# Engineering an antibody Fv against thyrostimulin beta-5

The target was the thyrostimulin beta-5 subunit from *Conus victoriae*.

Target sequence: TLVDPRTTLQCHVRSYTFRATKPPIVNENGDPVTCQGDVRVSSCWGRCDSSEIGDYKMPFKISNHPVCTYTGRVSRTVRLSQCAGYPDPTVQVFDATGCACQFCNSETQLCEKLNG

Starting Fv, numbered sequentially along each chain: VH: EVQLVESGGGLVQPGGSLRLSCAASGFTFSLFDMNWVRQAPGKGLEWVGEIETFNDKVTTHYAESVKGRFTISRDDSKNSLYLQMNSLKTEDTAVYYCARLGEVVDFNGSGEGNEGPWGQGTTVTVSS VL: DIVMTQTPLSLSVTPGQPASISCKSSQSLLNPFGKSELNWVLQKPGQSPQRLIYEASKRDSGVPDRFSGSGSGTDFTLKISRVEAEDVGVYYCMQNLFLITFGQGTKLEIK

The two are predicted to dock like this:
Amino acid sequence: TLVDPRTTLQCHVRSYTFRATKPPIVNENGDPVTCQGDVRVSSCWGRCDSSEIGDYKMPFKISNHPVCTYTGRVSRTVRLSQCAGYPDPTVQVFDATGCACQFCNSETQLCEKLNG
Amino acid sequence: EVQLVESGGGLVQPGGSLRLSCAASGFTFSLFDMNWVRQAPGKGLEWVGEIETFNDKVTTHYAESVKGRFTISRDDSKNSLYLQMNSLKTEDTAVYYCARLGEVVDFNGSGEGNEGPWGQGTTVTVSS
Amino acid sequence: DIVMTQTPLSLSVTPGQPASISCKSSQSLLNPFGKSELNWVLQKPGQSPQRLIYEASKRDSGVPDRFSGSGSGTDFTLKISRVEAEDVGVYYCMQNLFLITFGQGTKLEIK
Repeated sequence: TLVDPRTTLQCHVRSYTFRATKPPIVNENGDPVTCQGDVRVSSCWGRCDSSEIGDYKMPFKISNHPVCTYTGRVSRTVRLSQCAGYPDPTVQVFDATGCACQFCNSETQLCEKLNG
Repeated sequence: EVQLVESGGGLVQPGGSLRLSCAASGFTFSLFDMNWVRQAPGKGLEWVGEIETFNDKVTTHYAESVKGRFTISRDDSKNSLYLQMNSLKTEDTAVYYCARLGEVVDFNGSGEGNEGPWGQGTTVTVSS
Repeated sequence: DIVMTQTPLSLSVTPGQPASISCKSSQSLLNPFGKSELNWVLQKPGQSPQRLIYEASKRDSGVPDRFSGSGSGTDFTLKISRVEAEDVGVYYCMQNLFLITFGQGTKLEIK
């Protein structure tokens, strides 16, 4: 069940707008072609408790940094608005269906927030 | 260039109603939360409310001073934001601004710092 | 609600001299990305408000570099290194972390 984003500052699903970009390419005339656009997504936002123990055994440290990330998500394809001359002007984005503070699991989840 | 233009202000008696409009251009209106802010004569800025899209529904929030009397709506096909004001009181007399106060962010969550997101305002006078 | 408190509420400055305005929030304005959701807004006489500073310290496009913002969390400062005649108006701090609230405003006048 989603929490109303204006009722908490802790980890939850919140909508925001980010600028998505695709890799620039060079067309057959040698001119650069770009593709970008603004996309509204439901993503994970909010505070998580964290801790960090200073590391006296170089070169590493012990950290406890949970991240606010998906517990579920759905995908959709979005056409970017500023892509004149770009072969495929679409990107796949994710909308969170749930968010929680947890340690990152790279085998099943993105370990960074969905920012292009 | 980003533009917001308010209209619909005027003189109205206490207890009356008025509907303000805000025409947006220069950005993809449907992607942004929108706000109303007001300023009574000789006073500071006061947030009135917001309208946002969340999980396939439009959600509104209001300042306590206007809750139950004001309704914010939007029509994305017309790039327009609206404020329906009912049961008006003399303390609602103000210049009303529409504003885009949210940012487009990069992948680090940093805003991009674009042109001013405020309209020119429309004046509402509630007087007997 | 997050309460925003500005000091001073009125400031009279000789042209060419610096000015400083303080803003304190009743709770931290840090967002999950480590950015403070603090804006400075100027309303010149007879005009609509315009943003000068966002994320506590970033100048909006076209804002002169004599304006600088600093601070993080709950304590913020707007500085004008050399006040000019066109800087007159009312300066507001504004938070956008949890709904929106404004400070009381600081009226800047030329002495």

Every structure here was predicted, and every binding outcome was computed from those models rather than measured.

## The hydrophobic contacts

Variant 1 combined heavy-chain F32N+F54Q with light-chain F98G. Heavy-chain F32 had grazed target R40, heavy-chain F54 had rested against target L2, P5 and V13, and light-chain F98 had covered target R6, T7 and L9. The variant was expected to be a weaker binder than its parent, the starting design, and was dropped. Heavy-chain N32 hydrogen-bonded to target D38, but positions 54 and 98 in the binder lost their aromatic packing, which probably outweighed that gain.

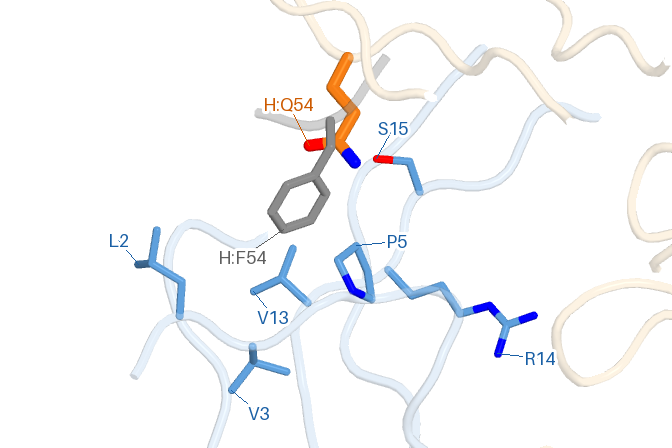
Heavy-chain F54Q is shown with the old side chain gray, the new one orange, and target residues including L2, P5, V13 and S15 blue. Dashes in these pictures mark polar contacts in a single prediction; the discussion ignores those that don't recur across predictions.

Variant 2 carried heavy-chain V105I and light-chain E37S+F98D. The valine had touched target Y16 and F18 while pairing its backbone with T17 and R19; the glutamate had no steady contact, and the phenylalanine had covered target R6, T7 and L9. This design was expected to be a stronger binder and became the parent. In a shifted pose, heavy-chain I105 kept the valine's contacts, light-chain D98 touched target L9, and the light-chain L97 backbone bonded to target R14. Isoleucine, branched like valine, plausibly suited strand pairing, but no mutation could be credited alone.

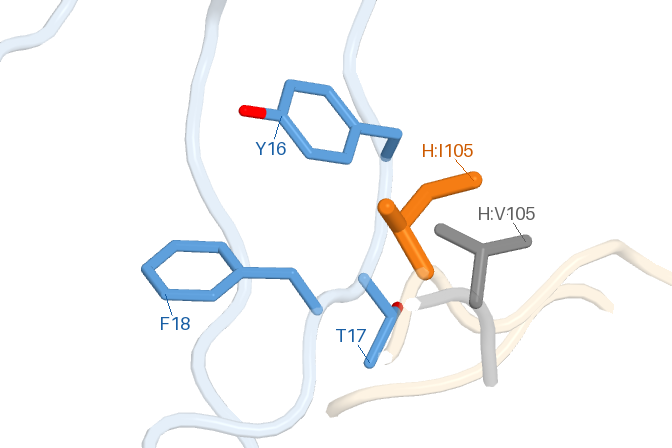
Heavy-chain V105I is shown beside target Y16, T17 and F18.

Variant 3 introduced heavy-chain E103N+G116S. The glutamate had brushed target T17 and W45, and the glycine had no lasting contact. Predicted binding was about the same, so the parent stayed. The asparagine only grazed target T17 and the serine found no partner, suggesting that neither contributed much directly.

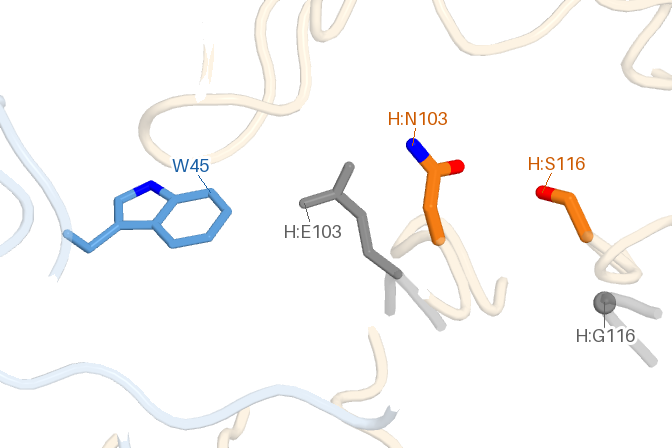
Heavy-chain E103N+G116S is shown with target W45.

Variant 4 joined heavy-chain T53S to light-chain K35L+I100T. Only the threonine at heavy-chain 53 had engaged the target, through a backbone hydrogen bond to R40. A stronger binder was expected, and all three mutations passed into the new parent. The serine kept that bond, while a shift in pose let the heavy-chain L31 backbone bond to target R40 and brought heavy-chain V104 against target R19. The mutated residues gained no contacts, so the benefit was probably indirect.

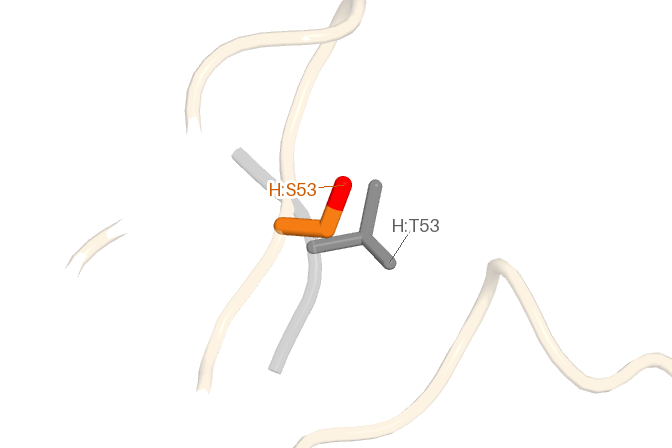
Heavy-chain T53S is shown with no target residue near enough to draw.

## Light-chain CDR3 and heavy-chain CDR2

Variant 5 made heavy-chain N108D and light-chain D98F+L99P. Heavy-chain N108 had hydrogen-bonded to target T21, light-chain D98 to target T7 and T8, and the light-chain L99 backbone to target T8. The result was expected to bind about as well as the parent and was not kept. The phenylalanine lay against target T7 and L9, and the proline against R6 and T7, so packing may have offset the lost hydrogen bonds.

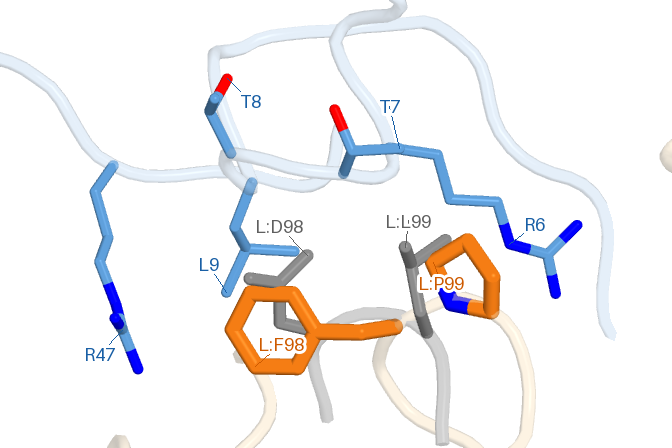
Light-chain D98F+L99P is shown near target R6, T7, T8 and L9.

Variant 6 paired heavy-chain E52Q with light-chain D98F. The glutamate had skimmed target R14, S15 and R40, and the aspartate had bonded to target T7 and T8. Neither a stronger nor a weaker binder was expected, and the parent remained. Light-chain F98 met target T8, L9 and H12, while heavy-chain Q52 made only marginal contact. Light-chain position 98 thus seemed to accept polar or aromatic chemistry.

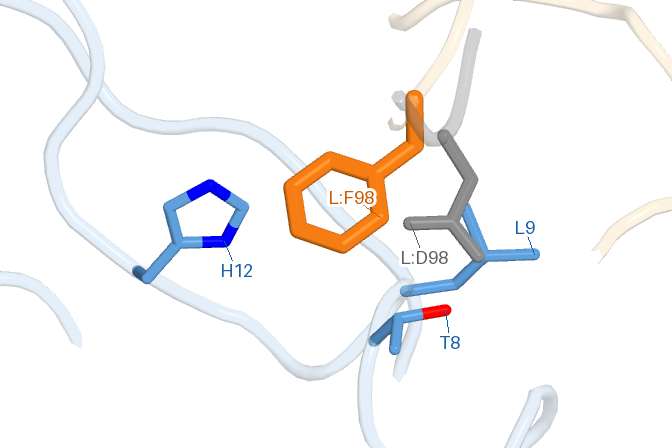
Light-chain D98F is shown with target T8, L9 and H12, the old binder overlaid on the new pose.

Variant 7 comprised heavy-chain S30E+F54D and light-chain D98N. In this parent, heavy-chain F54 sat against target S15, R40, V41, S42 and D95; the serine grazed target R40, and light-chain D98 bonded to target T7 and T8. The variant was expected to be a weaker binder and was set aside. Light-chain N98 still reached target T7 and L9, but neither new acidic residue held a contact. Replacing a broad ring with a small charged group was the likeliest cost.

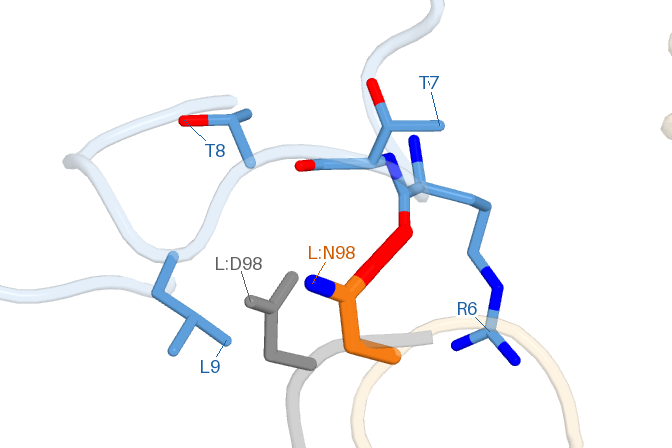
Light-chain D98N is shown alongside target R6, T7, T8 and L9.

## The target strands around T17, R19 and R40

Variant 8 was heavy-chain L31Q+E52L+D106E. The leucine had lain against target T17 and R40, the glutamate had skimmed R14, S15 and R40, and the aspartate had formed a salt bridge with R19. The models pointed to a weaker binder, leaving the parent in place. Heavy-chain L52 reached target R6, but heavy-chain E106 lost the salt bridge despite keeping its charge, and heavy-chain F54 left target R40 and V41. A looser fit along these strands may have been responsible.

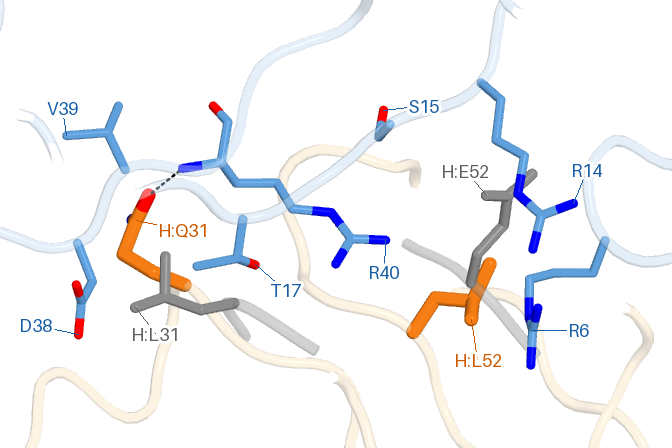
Heavy-chain L31Q+E52L is shown with target residues including R6, S15, T17 and R40.

Variant 9 brought together heavy-chain V104Y+N108G and light-chain L99M. The valine had nestled among target T17, F18, R19 and D38, while the asparagine and the leucine backbone had bonded to target T21 and T8, respectively. It was expected to be a weaker binder and was discarded. Heavy-chain Y104 hydrogen-bonded to target R19 and D38 but no longer touched F18. The bonds to target T21 and T8 also disappeared, along with some heavy-chain F54 packing, apparently more than the tyrosine could repay.

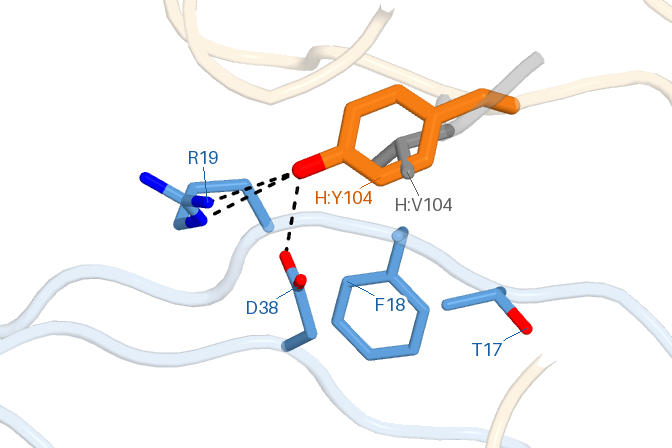
Heavy-chain V104Y is shown among target T17, F18, R19 and D38.

Variant 10 contained heavy-chain V104K and light-chain S28F+P32V. The valine had occupied that same site, the serine backbone had bonded to target R47, and the proline had leaned on target W45. A much weaker binder was expected, and the parent was retained. Heavy-chain K104 formed a salt bridge with target D38 but sat close to the positive R19, and heavy-chain I105 lost its backbone bond to that arginine. Repulsion may have disturbed the strand pairing, although light-chain F28 also lost the bond to target R47.

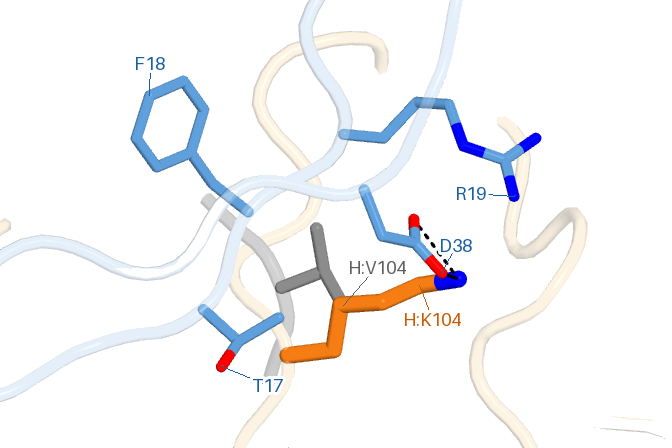
Heavy-chain V104K is shown with target T17, F18, R19 and D38.

Variant 11 made heavy-chain F32L+F54H and light-chain L29Q. Heavy-chain F54 had covered the target patch around V41, whereas heavy-chain F32 and light-chain L29 had only brushed target R40 and R47, respectively. This combination was expected to be a far weaker binder and went no further. Heavy-chain L32 reached target T17, but the histidine merely grazed S15, and light-chain S28 and L30 lost their backbone bonds to target R47. Losses on both chains probably contributed.

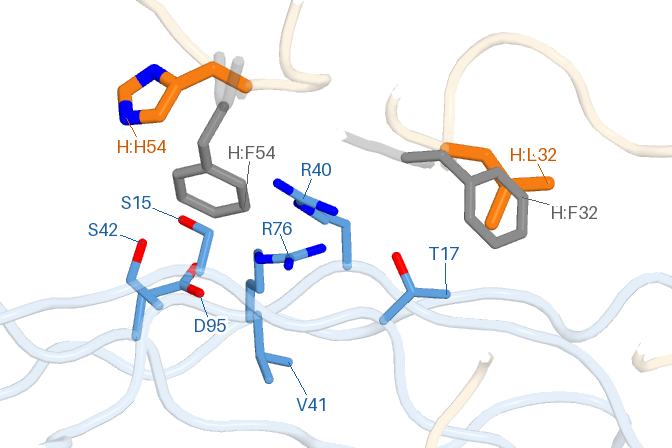
Heavy-chain F32L+F54H is shown with target residues including S15, T17, R40 and V41.

Variant 12 combined heavy-chain L31K+I105S with light-chain S28G. All three old residues had made backbone hydrogen bonds: the leucine to target T17 and R40, the isoleucine to T17 and R19, and the serine to R47. The variant was expected to be a much weaker binder and was rejected. It could not be placed reliably on the target, so its contacts offered no explanation. Removing the isoleucine's packing against target Y16 and F18 was one possible cause.

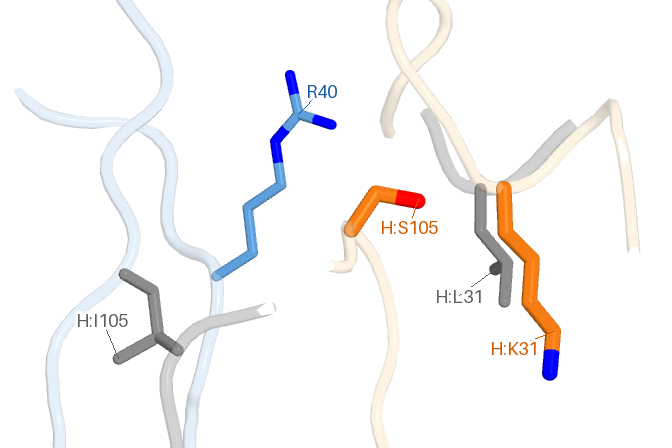
Heavy-chain L31K+I105S is shown with target R40, the old binder superimposed on the new pose.

## The rim and the surface around target S15, Y16 and W45

Variant 13 paired heavy-chain E103N with light-chain S36N. The glutamate had lightly touched target T17, and the serine had no stable contact. The design was expected to be a slightly stronger binder and became the parent. Neither asparagine added a contact, leaving the small gain unexplained. Heavy-chain E103N had also appeared in the neutral variant 3, with a different parent and partner mutation.

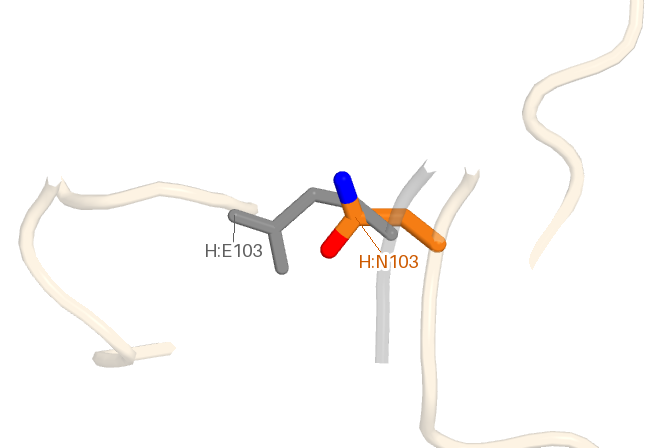
Heavy-chain E103N is shown without target residues, none being close enough to draw.

Variant 14 carried heavy-chain F54E+I105M and light-chain N31Y. The phenylalanine had covered the target's V41 patch, the isoleucine had touched F18, and the asparagine had touched W45. A weaker binder was predicted, so none was kept. Heavy-chain M105 preserved the backbone pairing and light-chain Y31 met target Y16, but heavy-chain E54 had no steady contact. Loss of the ring again seemed the likeliest cause.

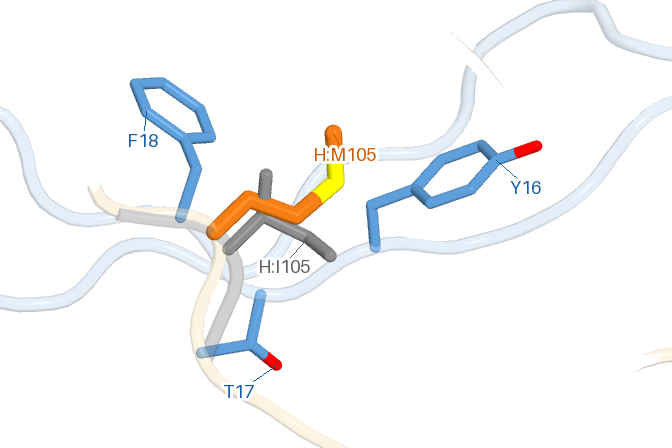
Heavy-chain I105M is shown beside target Y16, T17 and F18.

Variant 15 was heavy-chain E52F+V104E+D106Y. In this parent, the glutamate hydrogen-bonded to target S15, the valine contacted T17, F18, R19 and D38, and the aspartate bridged to R19. The variant was expected to be a far weaker binder and was dropped. Heavy-chain F52 lay against target P5 and R6, heavy-chain E104 kept only target T17, and heavy-chain Y106 lost contact. The missing salt bridge and an acid introduced near target D38 may both have hurt.

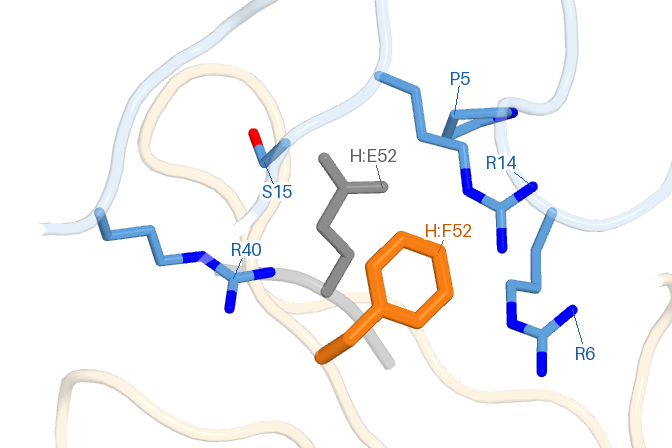
Heavy-chain E52F is shown with target P5, R6, R14, S15 and R40.

Variant 16 joined heavy-chain V104Y to light-chain F33L+D98L. The valine had sat by target F18 and D38, the phenylalanine against Y16 and W45, and the aspartate against L9. Expected to be a weaker binder, it did not replace the parent. The tyrosine bonded to target D38 and light-chain L98 spread over target T7, T8 and L9, but light-chain L33 disengaged. The lost aromatic contact may have added to poorer packing at target R19.

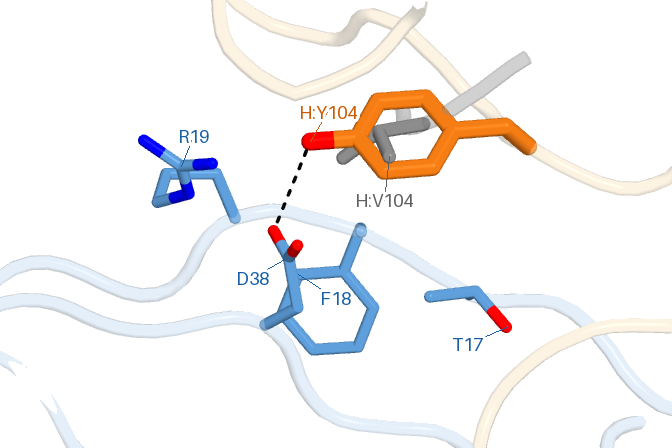
Heavy-chain V104Y is shown next to target T17, F18, R19 and D38.

Variant 17 introduced heavy-chain E112T and light-chain F33L+L97E. The glutamate backbone had bonded to target R19, the phenylalanine had touched Y16 and W45, and the leucine had touched L9 and W45. The prediction was for a weaker binder, and the parent stood. Light-chain L33 kept its contacts this time, while light-chain E97 gained a salt bridge to target R14 but left L9. Heavy-chain D33 lost its own bridge to target R14, suggesting an exchange of partners with little gain, and heavy-chain T112 lost the bond to target R19.

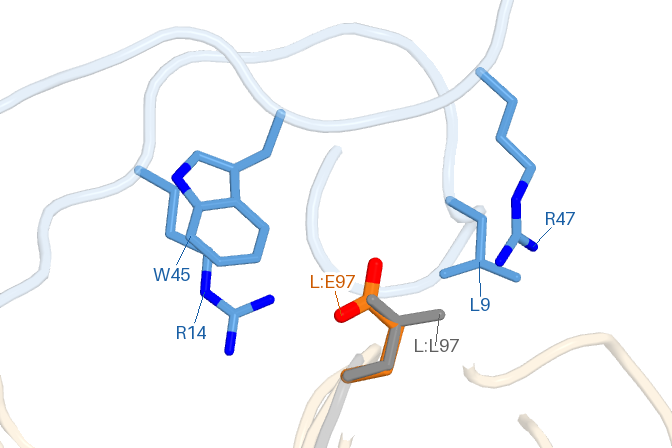
Light-chain L97E is shown among target L9, R14, W45 and R47.

Variant 18 combined heavy-chain V104Q with light-chain Q27W. The valine had contacted target T17, F18, R19 and D38, and the glutamine had hydrogen-bonded to target R47. Expected binding was essentially unchanged, and the parent was kept. Heavy-chain Q104 only brushed target T17, while light-chain W27 lay against target L9 and R47, so new packing may have compensated for the old.

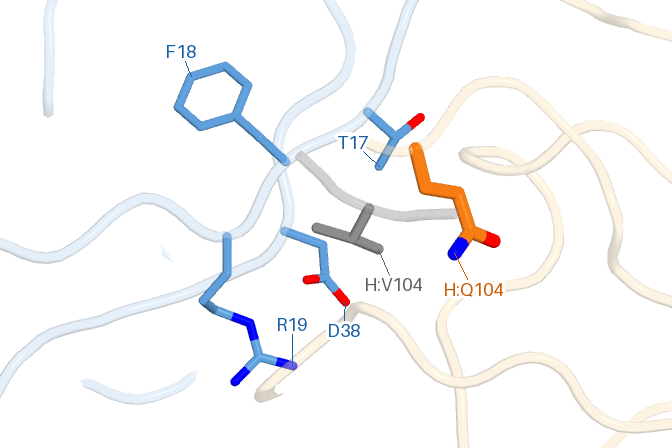
Heavy-chain V104Q is shown with target T17, F18, R19 and D38.

Variant 19 made heavy-chain E52Q+S53T+G116F. The glutamate had bonded to target S15, the serine backbone had bonded to R40, and the glycine had no regular partner. It was expected to be a weaker binder and was not adopted. The threonine kept the backbone bond and the phenylalanine made no steady contact, but the glutamine lost the bonds to target S15. That loss may explain the contrast with variant 6, whose parent lacked those bonds.

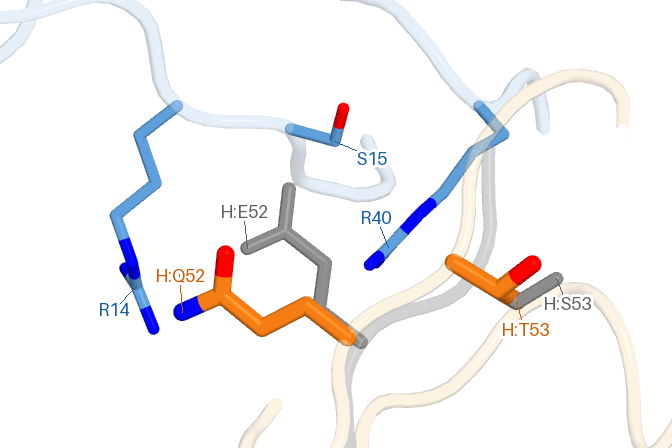
Heavy-chain E52Q+S53T is shown near target R14, S15 and R40.

## The whole interface

The best design was variant 13, carrying heavy-chain T53S+E103N+V105I and light-chain K35L+S36N+E37S+F98D+I100T. It was expected to be a far stronger binder than the starting Fv, although its interface was modelled with only moderate confidence.

Final Fv: VH: EVQLVESGGGLVQPGGSLRLSCAASGFTFSLFDMNWVRQAPGKGLEWVGEIESFNDKVTTHYAESVKGRFTISRDDSKNSLYLQMNSLKTEDTAVYYCARLGNVIDFNGSGEGNEGPWGQGTTVTVSS VL: DIVMTQTPLSLSVTPGQPASISCKSSQSLLNPFGLNSLNWVLQKPGQSPQRLIYEASKRDSGVPDRFSGSGSGTDFTLKISRVEAEDVGVYYCMQNLDLTTFGQGTKLEIK

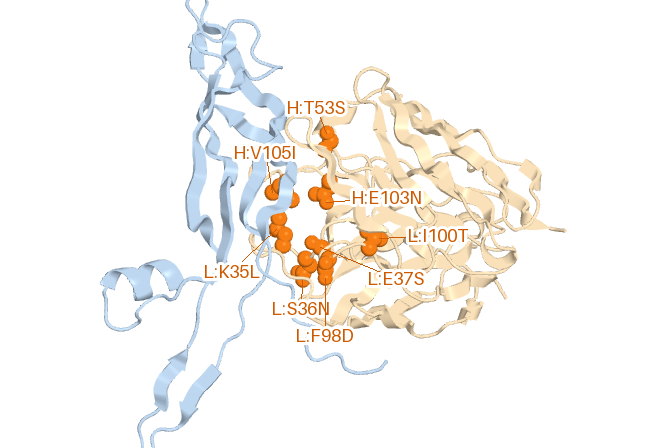
The final complex is shown with the target pale blue, the binder pale orange, and side chains that differ from the start as orange spheres.

The predictions favored a heavy chain fitted along the target's strands. This meant a branched hydrophobic residue at 105 pairing its backbone with target T17 and R19, a compact valine at 104, leucine at 31 against target T17 and R40, and phenylalanine at 54 over the target's V41 patch. Acidic heavy-chain residues D33, E50 and D106 met the target arginines R14, R40 and R19, while heavy-chain E52 bonded to target S15. Light-chain P32, F33 and L97 supplied nonpolar surface around target W45, and the light-chain CDR1 backbone held target R47. Light-chain position 98 appeared more tolerant.

Because mutations always came in groups, these preferences remained inferences. The models disfavored designs with polar replacements for heavy-chain F54, a charge or tyrosine at heavy-chain 104, or a broken salt bridge at heavy-chain 106. They favored keeping those anchors, with conservative changes along the strands and freer substitution at positions that made little direct contact.